Mutating an antibody Fv against a bacterial MPN domain protein

The target was a bacterial MPN domain-containing protein, possibly a single domain of a longer chain. Its site comprised a helix bearing both charged and hydrophobic side chains, the loop leading into it, and a stretch near the C-terminus.

Target sequence: MTPVFIPEVFKPAILANASSVILVHNHPSGDTNPSETDILITKRLRDAGEILGIEVVDHVIIGKGGHTSLKTIGLLGEK

Starting Fv: VH: EVQLVESGGGLVQPGGSLRLSCAASEFSFSSYAMSWVRQAPGKGLEWVSVILGNDQTYYADSVKGRFTISRDNSKNTLYLQMNSLRAEDTGVYYCARSGWSGLKYWGQGTLVTVSS VL: DIQMTQSPSSLSASVGDRVTITCQASQDISKYLNWYQQKPGKAPKLLIFDATKLHTGVPSRFSASGSGTDFTFTISSLQPEDIATYYCHQNWLFPETFGQGTRLEIK

A model of the two together, with the target as the first chain:
């Protein structure tokens, strides 16, 4: 699993006093489908955001000609 | 109210094939992940497969290469194509709406019996 | 694959008793642990998700706790309608997995 430095992800939201974030990530290959690693890191970032009081609302993967939202494909969107 | 209705179960010989269907009402499949879960007679629950809103799929090792999950969004129907069936595939097959908040809605199940 | 081990496999208790069921994951699954109730002849029903959160309409006598690898499900005061088999389930990684189940009976 590729490590992500969690403070760098949340720093802009903290400095702007934001209560929520949308994560955005591009695949240089152009494929918009989330990898298993993308799914897992989103879960870890949600856990960190819950502690910080900053909700991770979605994760969007951008590729050539499109995007995929983890919320829209049924992972994040259920309450 | 959300309803899921499975169909297509029946008796089949080992090595045979069967296709299960799950019809959904009150929601559109295109925005949800859908799973199949099975239960052998007198046994526990076993997760079988999931299809995401973008058609990515994942399978339990016990069925990988033999089962194919799919859906037809225009008919709001989920499918499970089961090939090379074995006696140990016998059980009740449930479809469920899935996601990171668990398996919230379940159908009533359809029985598959694999026997000589 | 992540293995889920429930304890006990079966248990008998009296109405009004506090009932506790445990579930252990073979690796850290954070809070991606759910609990289901299955009554004889019926489909499973979600009770608890995200390790601790009650699903809509679930009575408050049901509760759960834990994170990481060790999880606990509790019925604070057992009722006759709680006769069922209970399952834990991890949705941290694919393939998703269930515990083997705990049969609960009223003595």
């Amino acid at each position: 699993m590729t490590p992500v430095f969690i403070p760098e992800v949340f720093k802009p939201a903290i400095l702007a006093n934001a209560s929520s974030v949308i994560l955005v990530h591009n695949h240089p290959s152009g494929d918009t489908n989330p990898s298993e690693t993308d799914i897992l890191i989103t879960k870890r970032l949600r856990d960190a955001g819950e502690i910080l009081g900053i909700e991770v609302v979605d994760h969007v993967i951008i590729g050539k000609g499109g995007h995929t939202s983890l919320k829209t494909i049924g992972l994040l969107g259920e309450k | 109210e959300v309803q899921l209705v499975e169909s297509g179960g029946g008796l089949v010989q080992p090595g045979g094939s069967l296709r299960l269907s799950c019809a959904a009402s009150e929601f559109s499949f295109s925005s949800y992940a859908m799973s199949w879960v099975r239960q052998a007679p007198g046994k526990g629950l076993e997760w079988v497969s999931v299809i995401l809103g973008n058609d990515q799929t994942y399978y339990a090792d016990s069925v990988k290469g033999r089962f194919t999950i799919s859906r037809d969004n225009s008919k709001n129907t989920l499918y499970l194509q089961m090939n090379s069936l074995r006696a140990e595939d016998t059980g009740v097959y449930y479809c469920a709406r899935s996601g990171w908040s668990g398996l919230k809605y379940w159908g009533q199940g359809t029985l598959v019996t694999v026997s000589s | 694959d992540i293995q889920m081990t429930q304890s006990p496999s079966s248990l008998s208790a009296s109405v009004g008793d506090r009932v506790t069921i445990t579930c252990q994951a073979s690796q850290d699954i954070s809070k991606y642990l759910n609990w289901y109730q299955q009554k004889p002849g019926k489909a499973p029903k979600l009770l608890i998700f995200d390790a601790t959160k009650l699903h809509t309409g679930v009575p408050s006598r049901f509760s759960a706790s834990g994170s990481g690898t060790d999880f606990t499900f509790t019925i604070s005061s057992l009722q006759p309608e709680d006769i069922a088999t209970y399952y834990c389930h991890q949705n941290w990684l694919f393939p998703e997995t269930f515990g083997q189940g705990t049969r609960l009976e009223i003595k």

All structures and changes in binding described here were predictions, not measurements. Residues are numbered sequentially along each chain, without an antibody numbering scheme. Antibody residues are labelled VH or VL, and unlabelled residues belong to the target. Each round mutated the best design so far, called the reference, and was compared with it.

Round 1. VH A33L improved predicted binding and gave a new reference. In CDR-H1, alanine had rested against Gly74, whereas leucine reached Leu75 as well, probably covering more hydrophobic surface. Elsewhere, VL Tyr32 gained a hydrogen bond to Asp47, while VH Leu52 and VH Trp100 lost some packing.

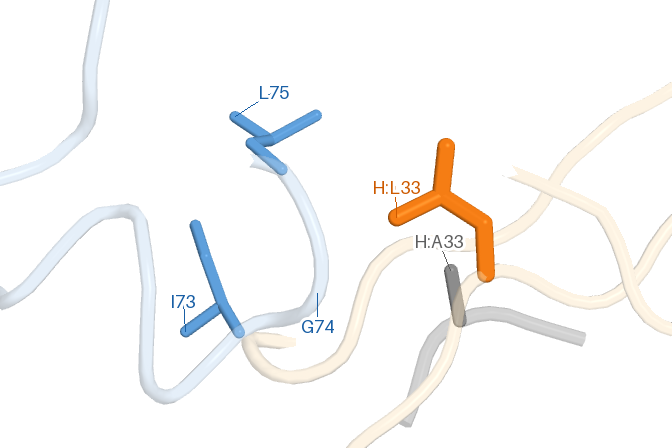
VH A33L beside Ile73, Gly74 and Leu75, with the old side chain gray, the new one orange and target residues blue. In every panel, a dashed line is a polar contact in that particular model; only those that persist from model to model count as bonds in the text.

Round 2. With VH N54V, VL S30Y and VL F94L, computed binding went down sharply, and the mutations were discarded. VH Asn54 in CDR-H2 had hydrogen-bonded to Asn33, and VL Ser30 in CDR-L1 to Asp47, while VL Phe94 in CDR-L3 had only grazed Ile39. The mutant could not be placed reliably on the target, so the loss of those hydrogen bonds was only a possible cause.

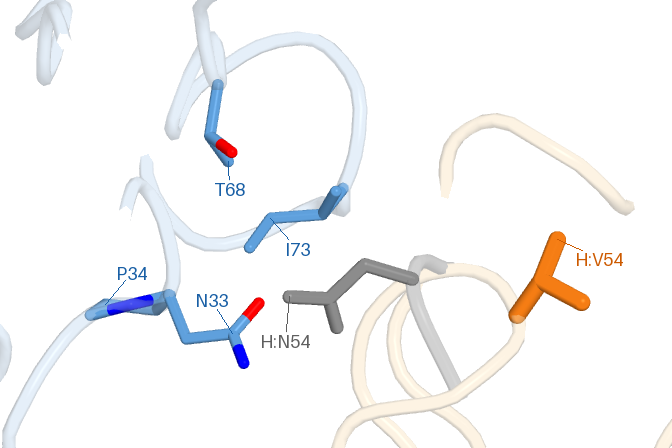
VH N54V with Asn33, Pro34, Thr68 and Ile73.

Round 3. VH S31A, VH N54H and VL D50I together scored far below the reference. VH Ala31 in CDR-H1 gained a backbone hydrogen bond with Gly74, but histidine lost the bond to Asn33, and isoleucine removed the CDR-L2 salt bridge to Arg46. Hydrogen bonds from VH Gly53 to Ile73 and VL Tyr32 to Arg46 also disappeared. These polar losses plausibly outweighed the gain.

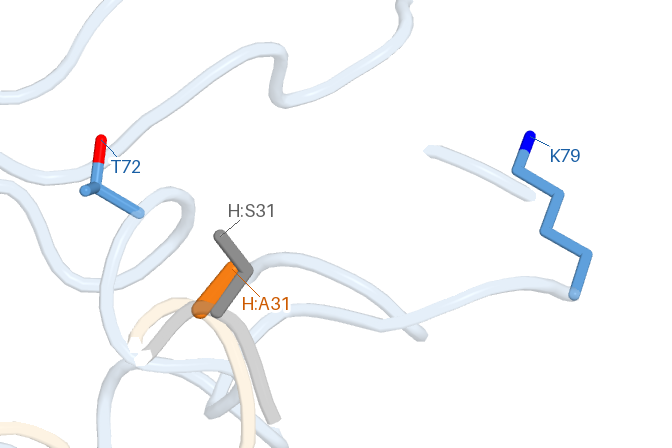
VH S31A with Thr72 and Lys79.

Round 4. VH W100L was predicted to be neutral and was not kept. At this CDR-H3 position, leucine gave up tryptophan's contact with Thr42 but still lay against Lys43, Arg46, Leu75 and Leu76. A medium-sized hydrophobic side chain apparently sufficed.

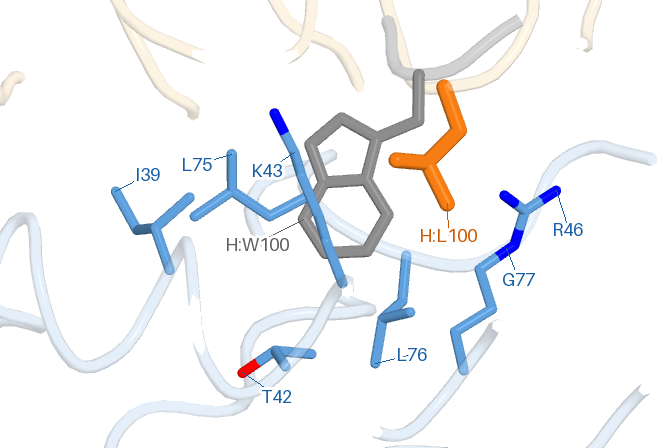
VH W100L among Thr42, Lys43, Arg46, Leu75 and Leu76.

Round 5. VH S101R left predicted binding essentially unchanged, so the reference stood. The CDR-H3 serine had only brushed Arg46 and Glu78. Arginine packed against Lys79 and hydrogen-bonded to its backbone, but also brought positive charge near Arg46, which may have cancelled the benefit.

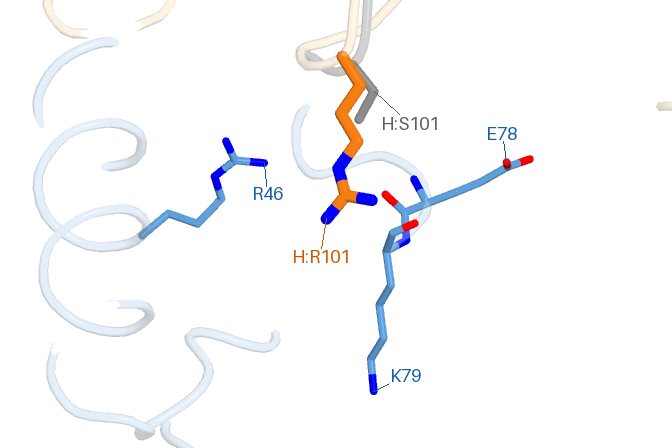
VH S101R with Arg46, Glu78 and Lys79.

Round 6. Combining VH S28T, L52F and S101R was predicted to be beneficial, and all three were carried forward. In CDR-H2, phenylalanine kept leucine's contact with Leu75 and added Ile39, bridging two hydrophobic parts of the site. VH Thr28 in CDR-H1 made no lasting contact, VH Arg101 again reached Lys79, and VL Ser30 lost its bond to Asp47. Since arginine alone had been neutral, the aromatic ring was the likeliest contributor, though it was not tested separately.

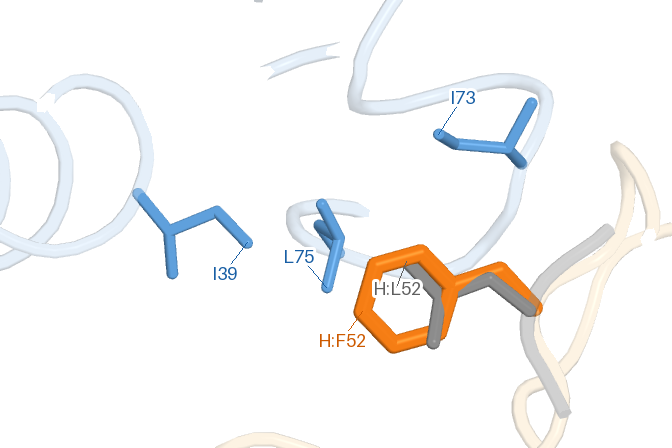
VH L52F with Ile39, Ile73 and Leu75.

Round 7. The variant with VH S31D, F52L and R101Y was expected to be a weaker binder and was dropped. Aspartate, like serine, only skimmed Lys71 through Gly74. Tyrosine lay along Gly77 to Lys79 without arginine's hydrogen bond. Returning to leucine gave up Ile39, consistent with a role for phenylalanine, although the effects could not be separated.

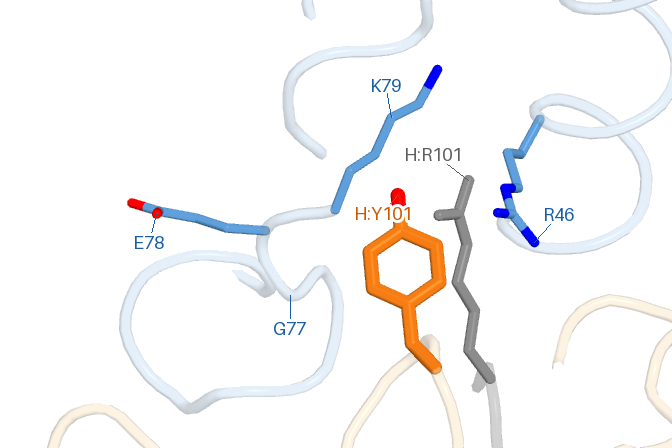
VH R101Y with Arg46, Gly77, Glu78 and Lys79.

Round 8. VH L33I, VL K31L and VL Y32M reduced predicted binding and were not retained. Isoleucine preserved the contacts with Gly74 and Leu75, which pointed to CDR-L1 as the likelier cause. There, leucine could not replace lysine's salt bridges to Asp47 and Glu50, and methionine lacked tyrosine's hydrogen bonds to Asp47 and the Lys43 backbone. This acidic patch seemed to need polar partners.

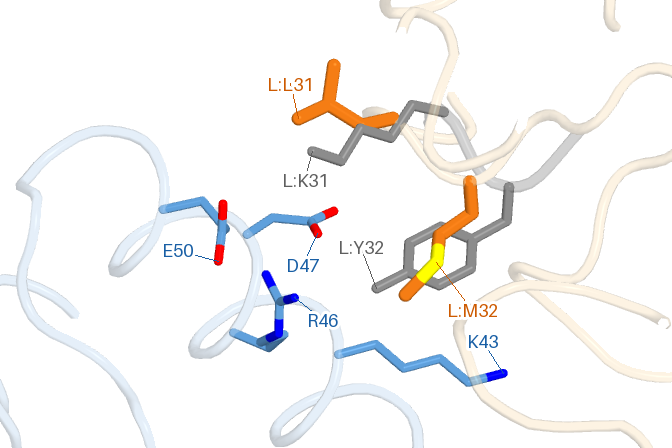
VL Y32M and K31L facing Lys43, Arg46, Asp47 and Glu50.

Round 9. After VH F52Y, VH G53D and VL K31Y, computed binding fell steeply, and the reference stayed. No reliable pose emerged to explain the result. Judging from the old contacts, a hydroxyl may have been unwelcome beside Ile39 and Leu75, aspartate may have disturbed glycine's backbone bond with Ile73, and the charge partnering Asp47 and Glu50 was again missing.

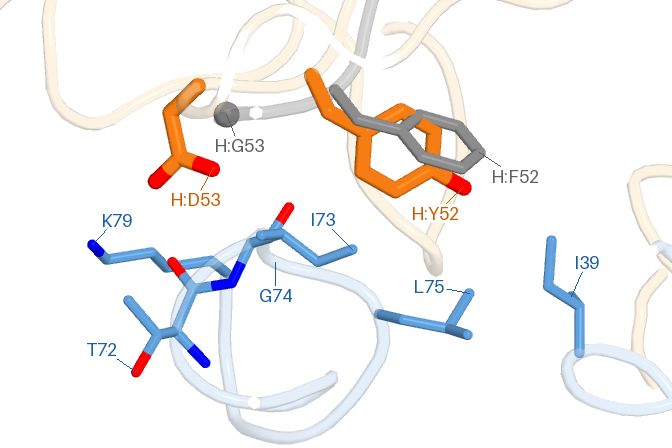
VH F52Y and G53D with Ile39, Ile73, Gly74 and Leu75.

Round 10. VH S98G scored about level with the reference and was not adopted. Neither residue at this CDR-H3 position held a steady contact with the target, and only small packing shifts appeared elsewhere.

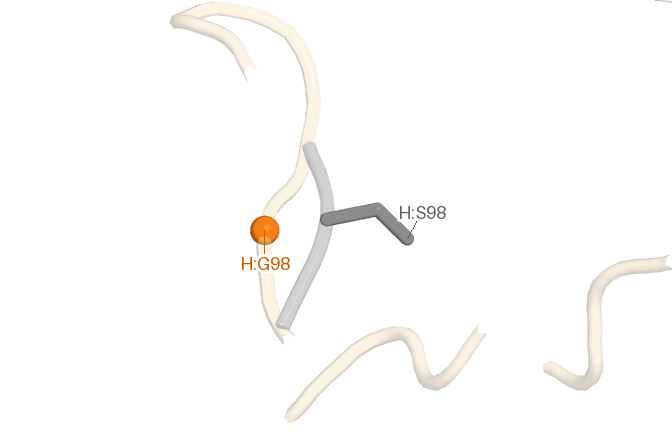
VH S98G, with no target residue near enough to draw.

Round 11. VH Y58S was predicted to be deleterious, so tyrosine stayed. Its ring in CDR-H2 had rested against Glu36, whereas serine made no lasting contact. VL Leu93 picked up packing on Glu36, apparently without compensating. As a lone mutation, this gave direct evidence for the tyrosine's value in the model.

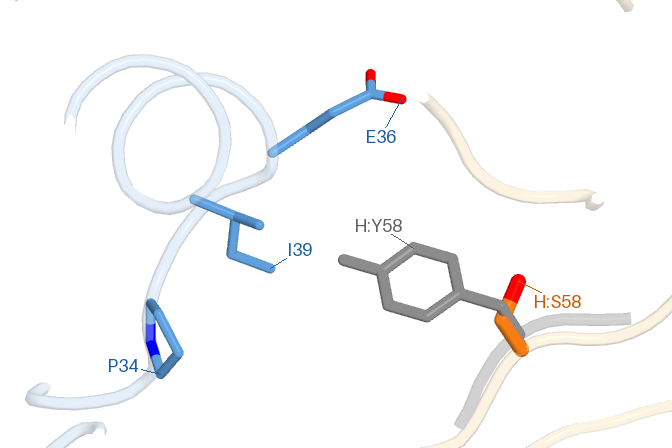
VH Y58S with Pro34, Glu36 and Ile39.

Round 12. With VH F29L, predicted binding was about the same, and the reference was kept. Neither side chain at this CDR-H1 position engaged the target steadily, which fitted the neutral result.

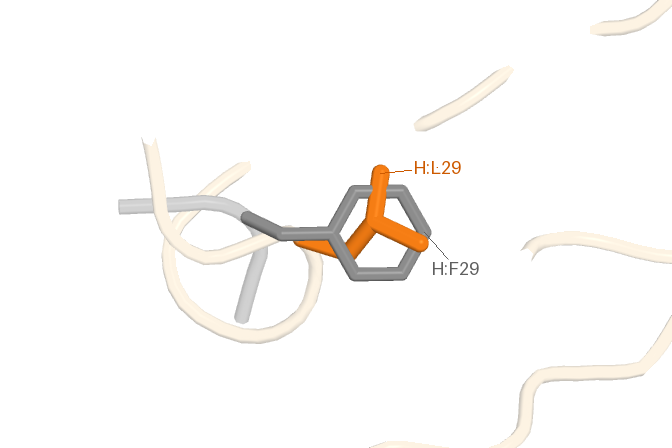
VH F29L, with no target residue within drawing range.

Round 13. VH Y58R, VH G99N and VL Y32E scored below the reference and were set aside. Arginine formed a salt bridge with Glu36, asparagine in CDR-H3 hydrogen-bonded to Glu78, and glutamate paired with Arg46. However, that glutamate also sat near the like-charged Asp47 and lacked tyrosine's hydrogen bonds, while VH Gln56 let go of Pro34. The new charge pairs apparently did not repay those costs.

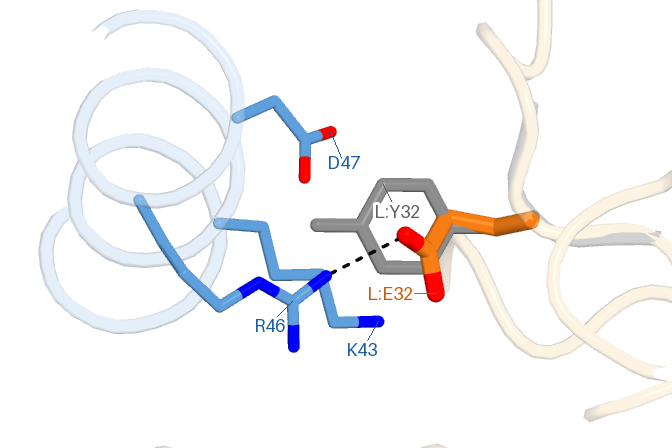
VL Y32E with Lys43, Arg46 and Asp47.

Round 14. With VH F29L, W100L and R101T, computed binding went up, and this variant became the reference. VH Leu100 held Lys43, Arg46 and Leu75 but released Thr42 and Leu76. Threonine gave up the Lys79 contacts and removed a positive charge beside Arg46. VH Lys104 gained packing on Glu78, and VL Ser30 regained its bond to Asp47. Both leucine mutations had been neutral alone, so relief of repulsion may have helped in this combination, though threonine was never tested by itself.

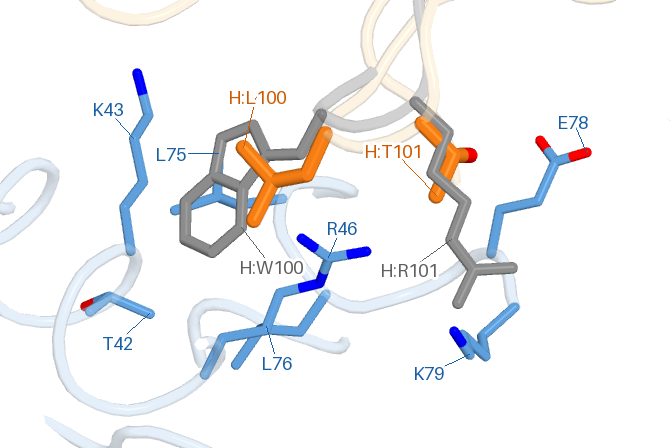
VH W100L and R101T with Lys43, Arg46, Leu75, Glu78 and Lys79.

Round 15. VH R97Y, VH L100W and VL W92D were expected to give a much weaker binder and were rejected. Tyrosine abolished the CDR-H3 salt bridge to Glu78. In CDR-L3, aspartate kept the backbone bond to Lys43 and paired with Arg44, but sacrificed tryptophan's packing across Leu40, Lys43 and Arg44. VH Trp100 recovered its former contacts and had been tolerated before, making the other two mutations the likelier causes.

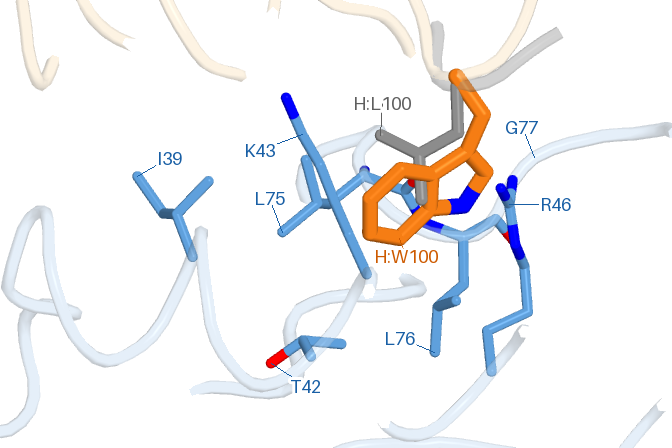
VH L100W among Thr42, Lys43, Arg46, Leu75 and Leu76.

Round 16. With VH N54A, VH L100T and VL L93T, predicted binding was reduced, leaving the reference in place. Alanine lost the hydrogen bond to Asn33, and CDR-H2 loosened its hold on Ile73. VH Thr100 bonded to the Gly77 backbone but no longer packed against Lys43 or Arg46. Either loss could have mattered, whereas VL position 93 in CDR-L3 made only glancing contact before and after.

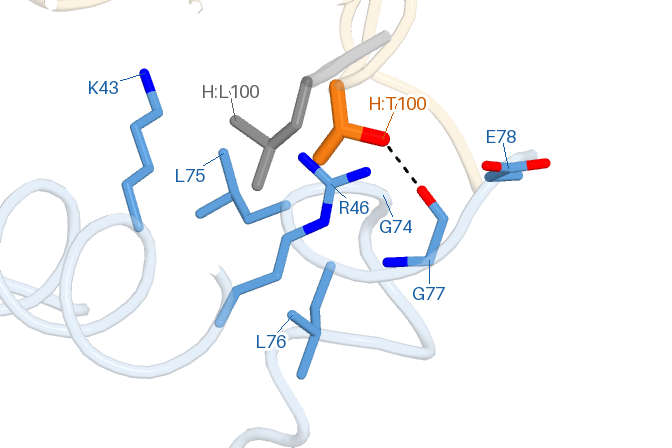
VH L100T with Lys43, Arg46, Leu75, Leu76 and Gly77.

The best design was the reference from round 14, carrying VH S28T, F29L, A33L, L52F, W100L and S101T with VL unchanged. Its predicted binding was far better than that of the starting Fv, and its interface was modelled with confidence.

Final Fv: VH: EVQLVESGGGLVQPGGSLRLSCAASEFTLSSYLMSWVRQAPGKGLEWVSVIFGNDQTYYADSVKGRFTISRDNSKNTLYLQMNSLRAEDTGVYYCARSGLTGLKYWGQGTLVTVSS VL: DIQMTQSPSSLSASVGDRVTITCQASQDISKYLNWYQQKPGKAPKLLIFDATKLHTGVPSRFSASGSGTDFTFTISSLQPEDIATYYCHQNWLFPETFGQGTRLEIK

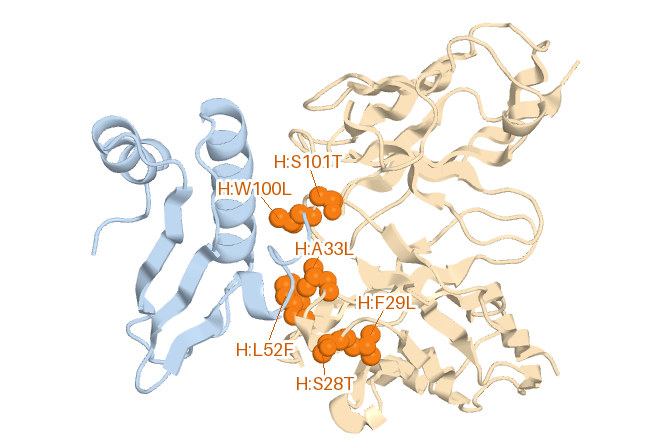
The final complex, with the target pale blue, the Fv pale orange and side chains that differ from the start as orange spheres.

Against this target, the predictions favored hydrophobic cover over Ile39 and Ile73 to Leu75, supplied by VH Leu33 and VH Phe52, with the ring of VH Tyr58 against Glu36. VH position 100 accepted leucine or tryptophan to span Lys43, Arg46 and Leu75, and the best design placed a small, uncharged residue next to it. VL Trp92 supplied a broad aromatic surface over Leu40, Lys43 and Arg44.

Around that packing, the predictions favored keeping matched polar partners: VH Gly53 for the Ile73 backbone, VH Asn54 for Asn33, VH Arg97 for Glu78, VL Asp50 for Arg46, VL Lys31 for Asp47 and Glu50, and VL Tyr32 for Asp47. These preferences were inferred from combined mutations, so each is individually tentative. The predictions disfavored replacing those partners with nonpolar side chains, shrinking VH Tyr58 to serine, and trading aromatic contacts for new salt bridges on a helix where opposite charges sit side by side.